User: The target is lactate dehydrogenase from Hymenobacteraceae: MKVIAYGIRPSEKGLLAQANHKKHEITLISNPLSAETAFYAQGKEAVIVFAPSGVSGHALKVLAALGIRFIATRFDGPGPGSPGKGTAARLGILWANVTVPSTPGQAPSLEDLQRAAAQTIRQLDDWQLLA
The starting nanobody is: QVQLVESGGGVVQAGGSLRLSCAASGSISKYSFAAWYRQAPGNVRRLVAAINLDNGATNYEDSVRGRFTISRDNAENTVSLQMNSLKPEDTAIYYCNVFRLETLDGPGSNSWGQGTQVTVSS

Co-folded model of the target and the binder:
């Protein structure tokens, strides 16, 4: 599947690559997802958003117009809402959250980040079956 | 990396037109996007227009939509920006850019021109 990942940290690139095993074509952009940066998803099927506070309605409209069908979000820590999930549903975009378990005030462990990377790729695998 | 040279800048009256051209020293087919950016005095460089080099899809900043047209000529390895209905706020240095984004399987690439001045007088 053709995928673009927004806001990926350098430390997580290797973990995602190991979990992916060259299965999906995953393009990387260090910039956060915004209405301005969403057009780089042209020609992609899925988007991954790292460490979001939410996905704006303007960005979602751009992604839908480009034919994006799937969004996975990567949250660090407890209890983030999913701002934009309702708008994504109205636009016909399937949404999945991947959370990294953490203790407040502590960074996630390497094992937690590895599991999150694997879960993210499993979600892409499941969505590829719908394509 | 290819070298990029912009041309077609200059001084024009408000309401006028200019056509910017960006000539590459070699094939641009290995890149995914071409873009024009602009930088007004005292401001950061901002995206004006982009084109997907594979399928020709375009995107524009809201303030130039309907007035500017980005185009490419793969045979001549050129990227152009037709600028119509120019306004004083369009005054800036315009930069050409070609790039391919990084993937998990390989690095990206990026090349910039040195810029061409556009000045729109009222």
């Amino acid at each position: 599947m053709k995928v673009i990942a927004y806001g990926i940290r350098p430390s997580e690139k290797g973990l995602l690559a190991q979990a992916n095993h060259k299965k999906h074509e995953i393009t990387l952009i260090s910039n956060p997802l915004s209405a301005e940066t969403a057009f780089y998803a042209q020609g992609k099927e899925a988007v991954i958003v790292f460490a979001p506070s939410g996905v704006s309605g303007h960005a979602l409209k751009v992604l839908a117009a480009l034919g994006i069908r799937f969004i996975a979000t990567r949250f660090d820590g407890p209890g983030p809402g999913s701002p934009g999930k309702g708008t994504a549903a109205r636009l016909g975009i399937l949404w999945a959250n991947v959370t990294v378990p953490s203790t407040p005030g502590q960074a996630p462990s390497l094992e937690d980040l590895q599991r999150a990377a694997a879960q993210t790729i499993r979600q892409l695998d499941d969505w590829q079956l719908l394509a | 990396q290819v070298q990029l040279v912009e041309s077609g800048g200059g001084v024009v009256q408000a309401g006028g037109s200019l056509r910017l051209s960006c000539a590459a020293s070699g094939s641009i087919s290995k890149y995914s996007f071409a873009a024009w950016y602009r930088q007004a005095p005292g401001n950061v460089r901002r995206l004006v227009a982009a084109i997907n080099l594979d399928n020709g899809a375009t995107n524009y900043e809201d303030s130039v939509r309907g007035r500017f047209t980005i185009s490419r000529d793969n045979a001549e390895n050129t990227v152009s920006l037709q600028m119509n209905s120019l306004k004083p706020e369009d005054t800036a240095i315009y930069y050409c850019n070609v790039f391919r984004l990084e993937t998990l399987d390989g690095p990206g690439s990026n090349s910039w021109g040195q810029g061409t001045q556009v000045t729109v007088s009222s």
How does it sit?

Advisor: All structures and binding effects here come from computational prediction, not laboratory measurement. Numbering runs sequentially along each chain, without an antibody scheme.

The binder's CDR3 follows a target strand. L101 and T103 lie against target T27, while E102 and L104 form backbone hydrogen bonds with target L28 and I26. E102 also makes a salt bridge to target K13, and L104 nestles among target L16, A17, N20, I26 and L28.

Nearby, binder F33 and F99 touch the target's helical Y40, and framework Y37 hydrogen-bonds to it. Binder L47, A50 and N59 meet target F39, and A57 meets Q42. The best design so far serves as the template for each step.

User: Is D105->G in CDR3 better, worse or a tie?

Advisor: Worse, by prediction. D105 only grazes target K22, but with glycine the binder cannot be placed reliably. Losing a negative charge near the lysine, or loosening the loop, may be responsible. The template stays.

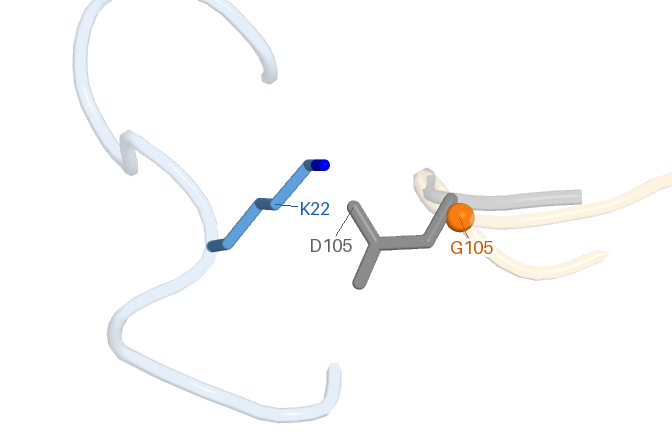
D105->G beside target K22, with the old side chain gray, the new one orange and target residues blue. Dashes in these pictures mark polar contacts in a single prediction; the description keeps to bonds found in a majority of the models.

User: Is L101->F in CDR3 an improvement?

Advisor: Yes, a predicted improvement, and it becomes the template. Leucine touches only target T27, whereas phenylalanine also reaches I29 and Y40. The broad nonpolar ring appears to bridge the target's strand and helix.

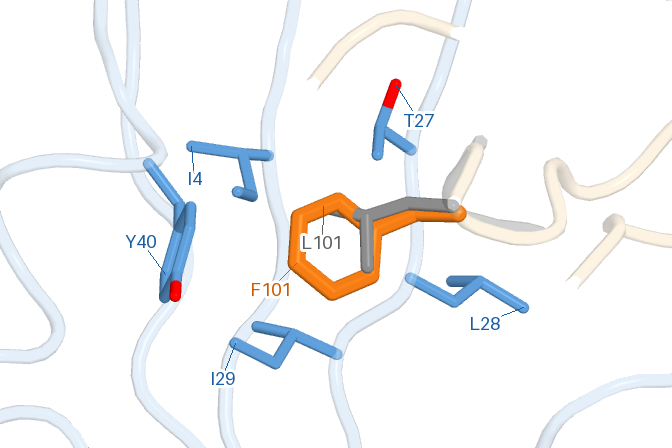
L101->F with target T27, I29 and Y40.

User: Is complex formation favored or disfavored by F33->D in CDR1?

Advisor: Strongly disfavored in the model. In the current template F33 rests against target F39 and Y40, and with aspartate no dependable arrangement emerges. A short, charged side chain is probably a poor partner for two aromatic rings.

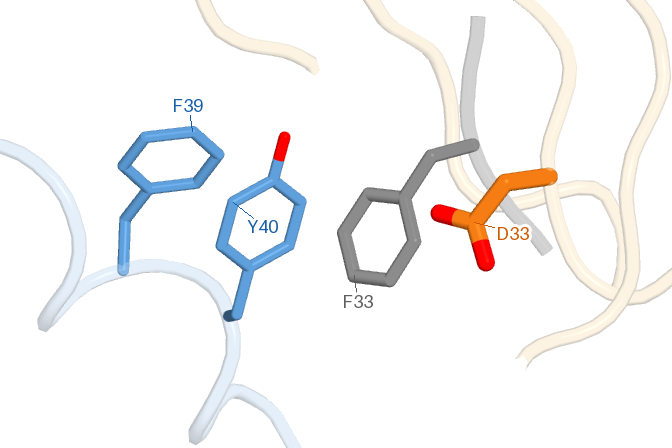
F33->D with target F39 and Y40.

User: How does F101->Y rate for affinity?

Advisor: Very negative, as predicted. The phenylalanine contacts target T27, I29 and Y40, while tyrosine leaves the binder's placement uncertain. The only addition is a hydroxyl, which may not fit or may be buried without a hydrogen-bond partner.

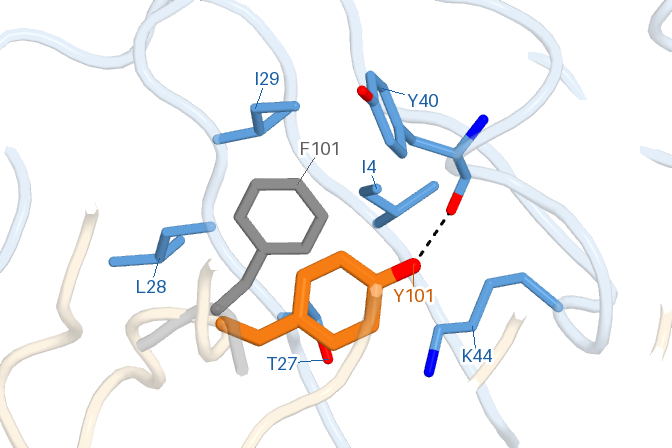
F101->Y with target T27, I29 and Y40.

User: Does T103->Y in CDR3 reduce binding?

Advisor: Yes, it sharply reduces predicted binding. Tyrosine keeps the contact with target T27 and adds E25, and binder L104 gains target K13. The extra contacts do not explain the drop, though a bulky residue might strain the backbone pairing on either side.

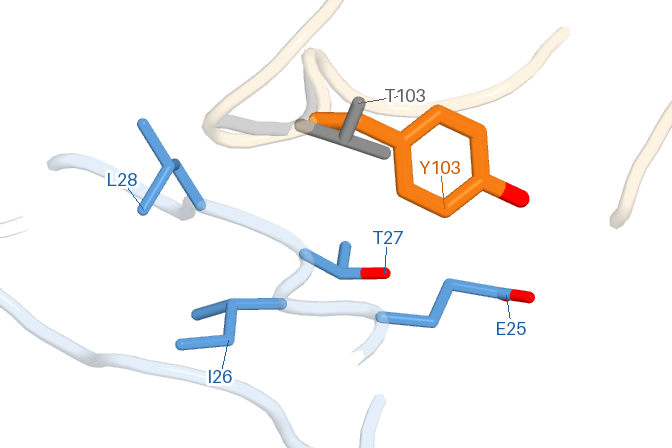
T103->Y with target E25 and T27.

User: Where does E102->Y in CDR3 land against the template?

Advisor: It is predicted to be far worse. Glutamate pairs its charge with target K13 and holds L28 through side chain and backbone. Tyrosine cannot form that salt bridge, a plausible reason why the model finds no convincing complex.

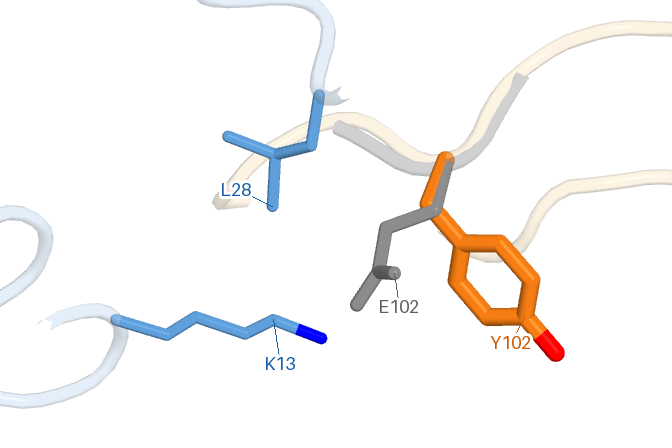
E102->Y with target K13 and L28.

User: Does F33->V improve on the template?

Advisor: No, it is a large predicted setback. The ring's contacts with target F39 and Y40 give way to an uncertain binding position. Valine is nonpolar but small, so hydrophobic character alone seems insufficient here.

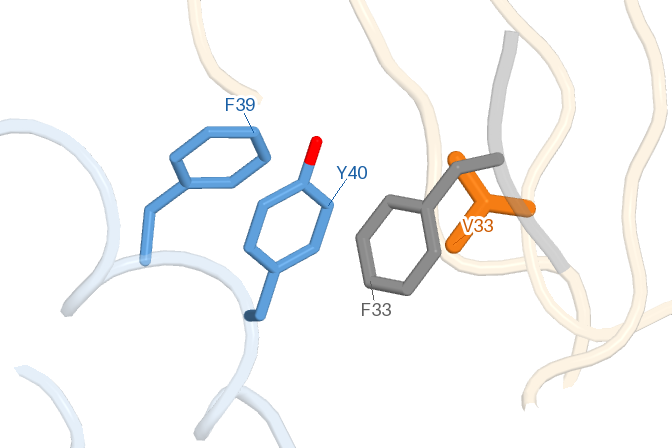
F33->V with target F39 and Y40.

User: Does T103->I favor the complex?

Advisor: The prediction strongly disfavors it. Threonine sits against target T27, whereas isoleucine only brushes E25, I26 and T27. Both are beta-branched and suit a strand, so branching is apparently not enough. Taken with the tyrosine result, this suggests that threonine's small size or its particular hydroxyl matters.

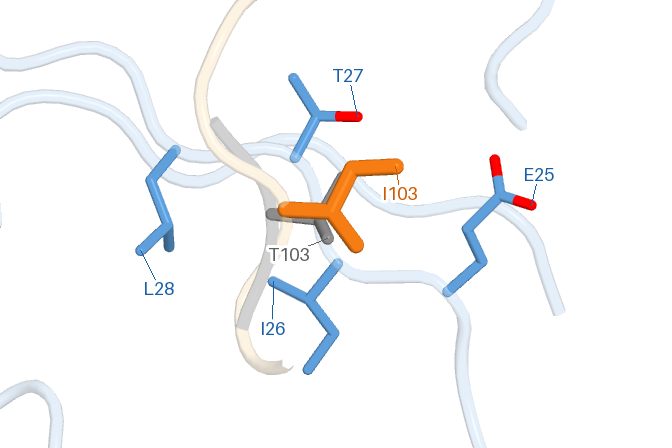
T103->I with target E25, I26 and T27.

User: Is F33->I positive, negative or null for affinity?

Advisor: Strongly negative, the model suggests. Isoleucine keeps no lasting hold on target F39 or Y40. Binder A50 also loses F39, and binder F99 loses Y40. With aspartate and valine faring badly too, the ring at 33 seems to support this whole patch.

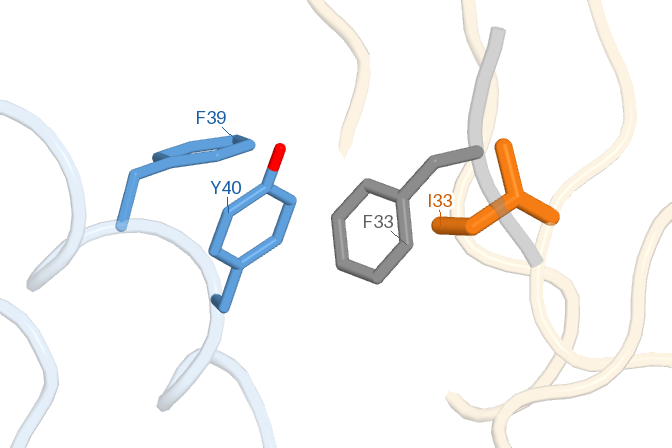
F33->I with target F39 and Y40.

User: Do F99->I and F101->Y together in CDR3 reduce binding?

Advisor: Yes, predicted binding falls steeply. Both phenylalanines touch target Y40 in the template, with F101 also on T27 and I29, but the double mutant has no trustworthy placement. F101->Y is already very damaging alone, so this step cannot tell us what F99->I does.

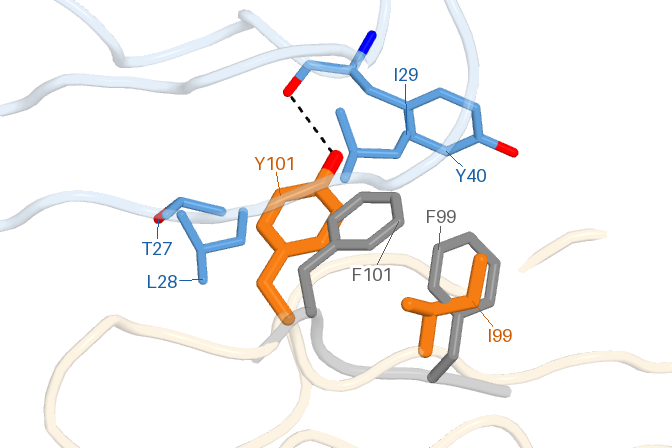
F99->I and F101->Y with target T27, I29 and Y40.

User: Better, worse or a tie for F99->W?

Advisor: Better in the prediction, and the mutation is carried forward. Both side chains lean on target Y40, so there is no new partner. Tryptophan's larger ring system may simply cover the tyrosine more fully.

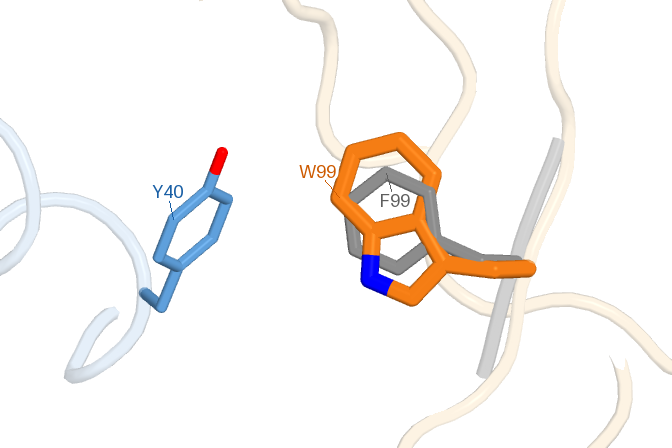
F99->W with target Y40.

User: Is F33->I combined with E102->R an improvement?

Advisor: No, it is predicted to be a long way behind. The template's F33 contacts target F39 and Y40, and its E102 contacts K13 and L28, but the variant has no reliable bound arrangement. Arginine would be expected to repel K13, yet F33->I alone does great harm, so arginine's share is unknown.

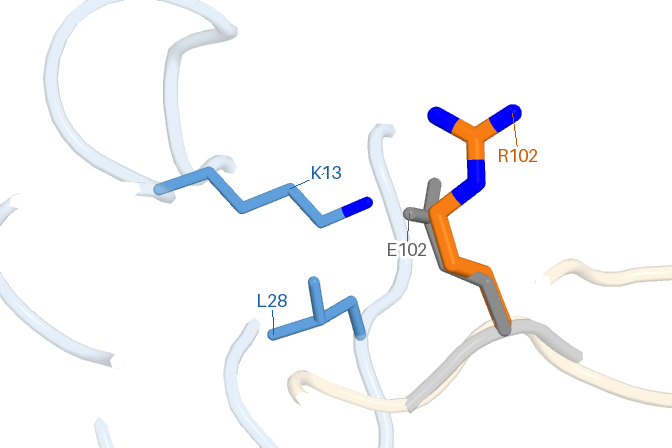
E102->R, one of the paired mutations, with target K13 and L28.

User: Is the complex favored or disfavored by K30->S in CDR1?

Advisor: Heavily disfavored, by computation. Neither lysine nor serine is in sustained contact with the target, so the contacts offer no explanation. An indirect effect on CDR1, which carries F33, is possible.

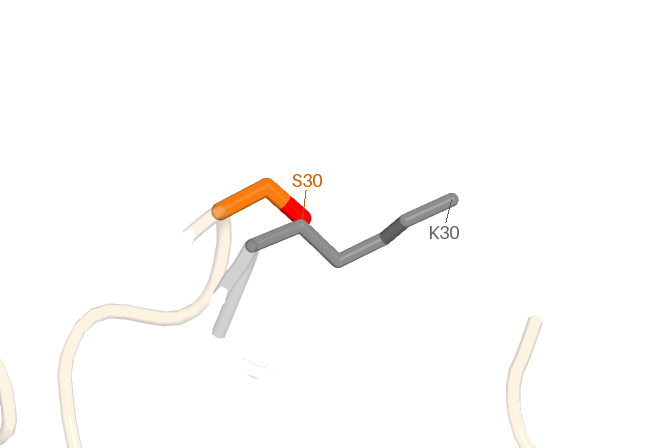
K30->S, with no target residue close enough to draw.

User: How would you rate I51->V in CDR2?

Advisor: Negative for predicted affinity, so the template keeps isoleucine. Neither residue touches the target consistently, leaving the cause unclear. This position usually faces the nanobody's core, where a smaller side chain might support CDR2 less well.

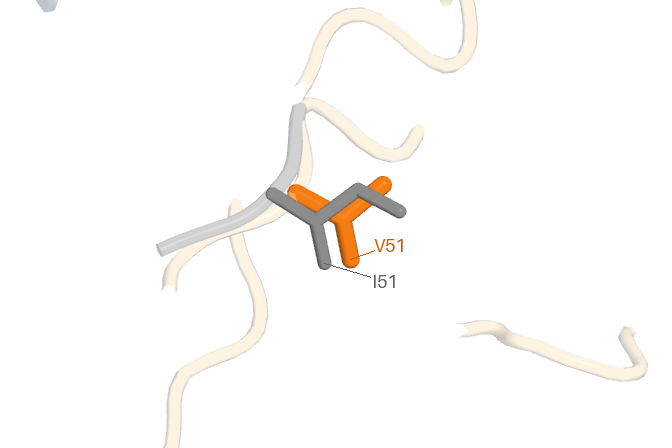
I51->V, with no target residue close enough to draw.

User: Do L53->I and N55->F together in CDR2 reduce binding?

Advisor: No, they increase predicted binding, and both enter the template. Position 53 has no persistent target contact before or after. N55 merely skims target Q42, while F55 lies over Q42 and G43, where glycine's lack of a side chain may make room for a ring. Binder N52 also gains Q42, and binder A57 gains F39 and a backbone hydrogen bond to Q42. The contacts point toward F55, but neither mutation appears alone, so the credit belongs to the pair.

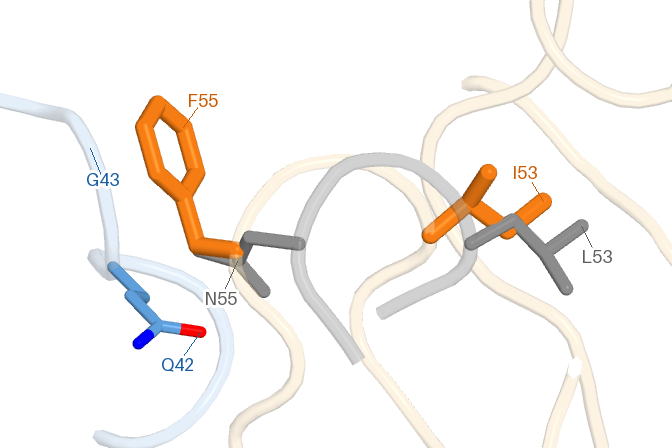
L53->I and N55->F with target Q42 and G43.

User: Which design is best overall?

Advisor: The one carrying L53->I, N55->F, F99->W and L101->F. It is predicted to bind far better than the start, with a confidently modelled interface.
Its sequence is: QVQLVESGGGVVQAGGSLRLSCAASGSISKYSFAAWYRQAPGNVRRLVAAINIDFGATNYEDSVRGRFTISRDNAENTVSLQMNSLKPEDTAIYYCNVWRFETLDGPGSNSWGQGTQVTVSS

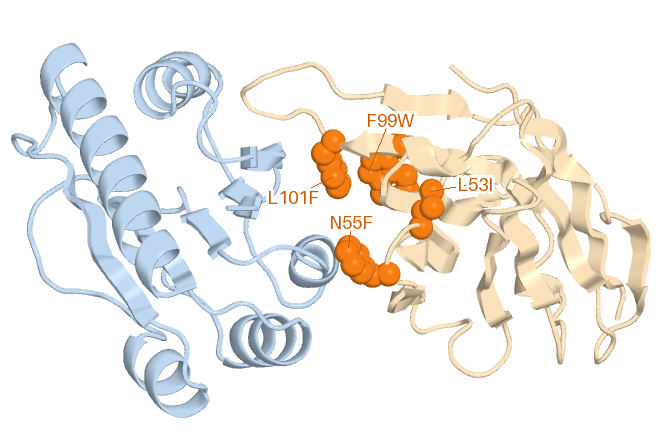
The final complex, with the target pale blue, the binder pale orange and side chains that differ from the start as orange spheres.

User: What does this target want from a binder?

Advisor: The predictions favor aromatic rings around target F39 and Y40: phenylalanine at binder position 33, tryptophan at 99, and phenylalanine at 101, which also reaches target T27 and I29.

Along the target strand, they favor CDR3 backbone pairing with I26 and L28, glutamate at 102 facing K13, a small threonine at 103 and aspartate at 105 near K22. Binder L104 supplies a hydrophobic side chain between helix and strand, though alternatives there are untested. In CDR2, they favor I53 and F55 together, with the ring over target Q42 and G43.

They argue against aspartate or branched aliphatic residues at binder position 33, tyrosine at 101 or 102, bulkier residues at 103 and glycine at 105. They also favor leaving binder K30 and I51 in place, even though neither has a lasting contact with the target.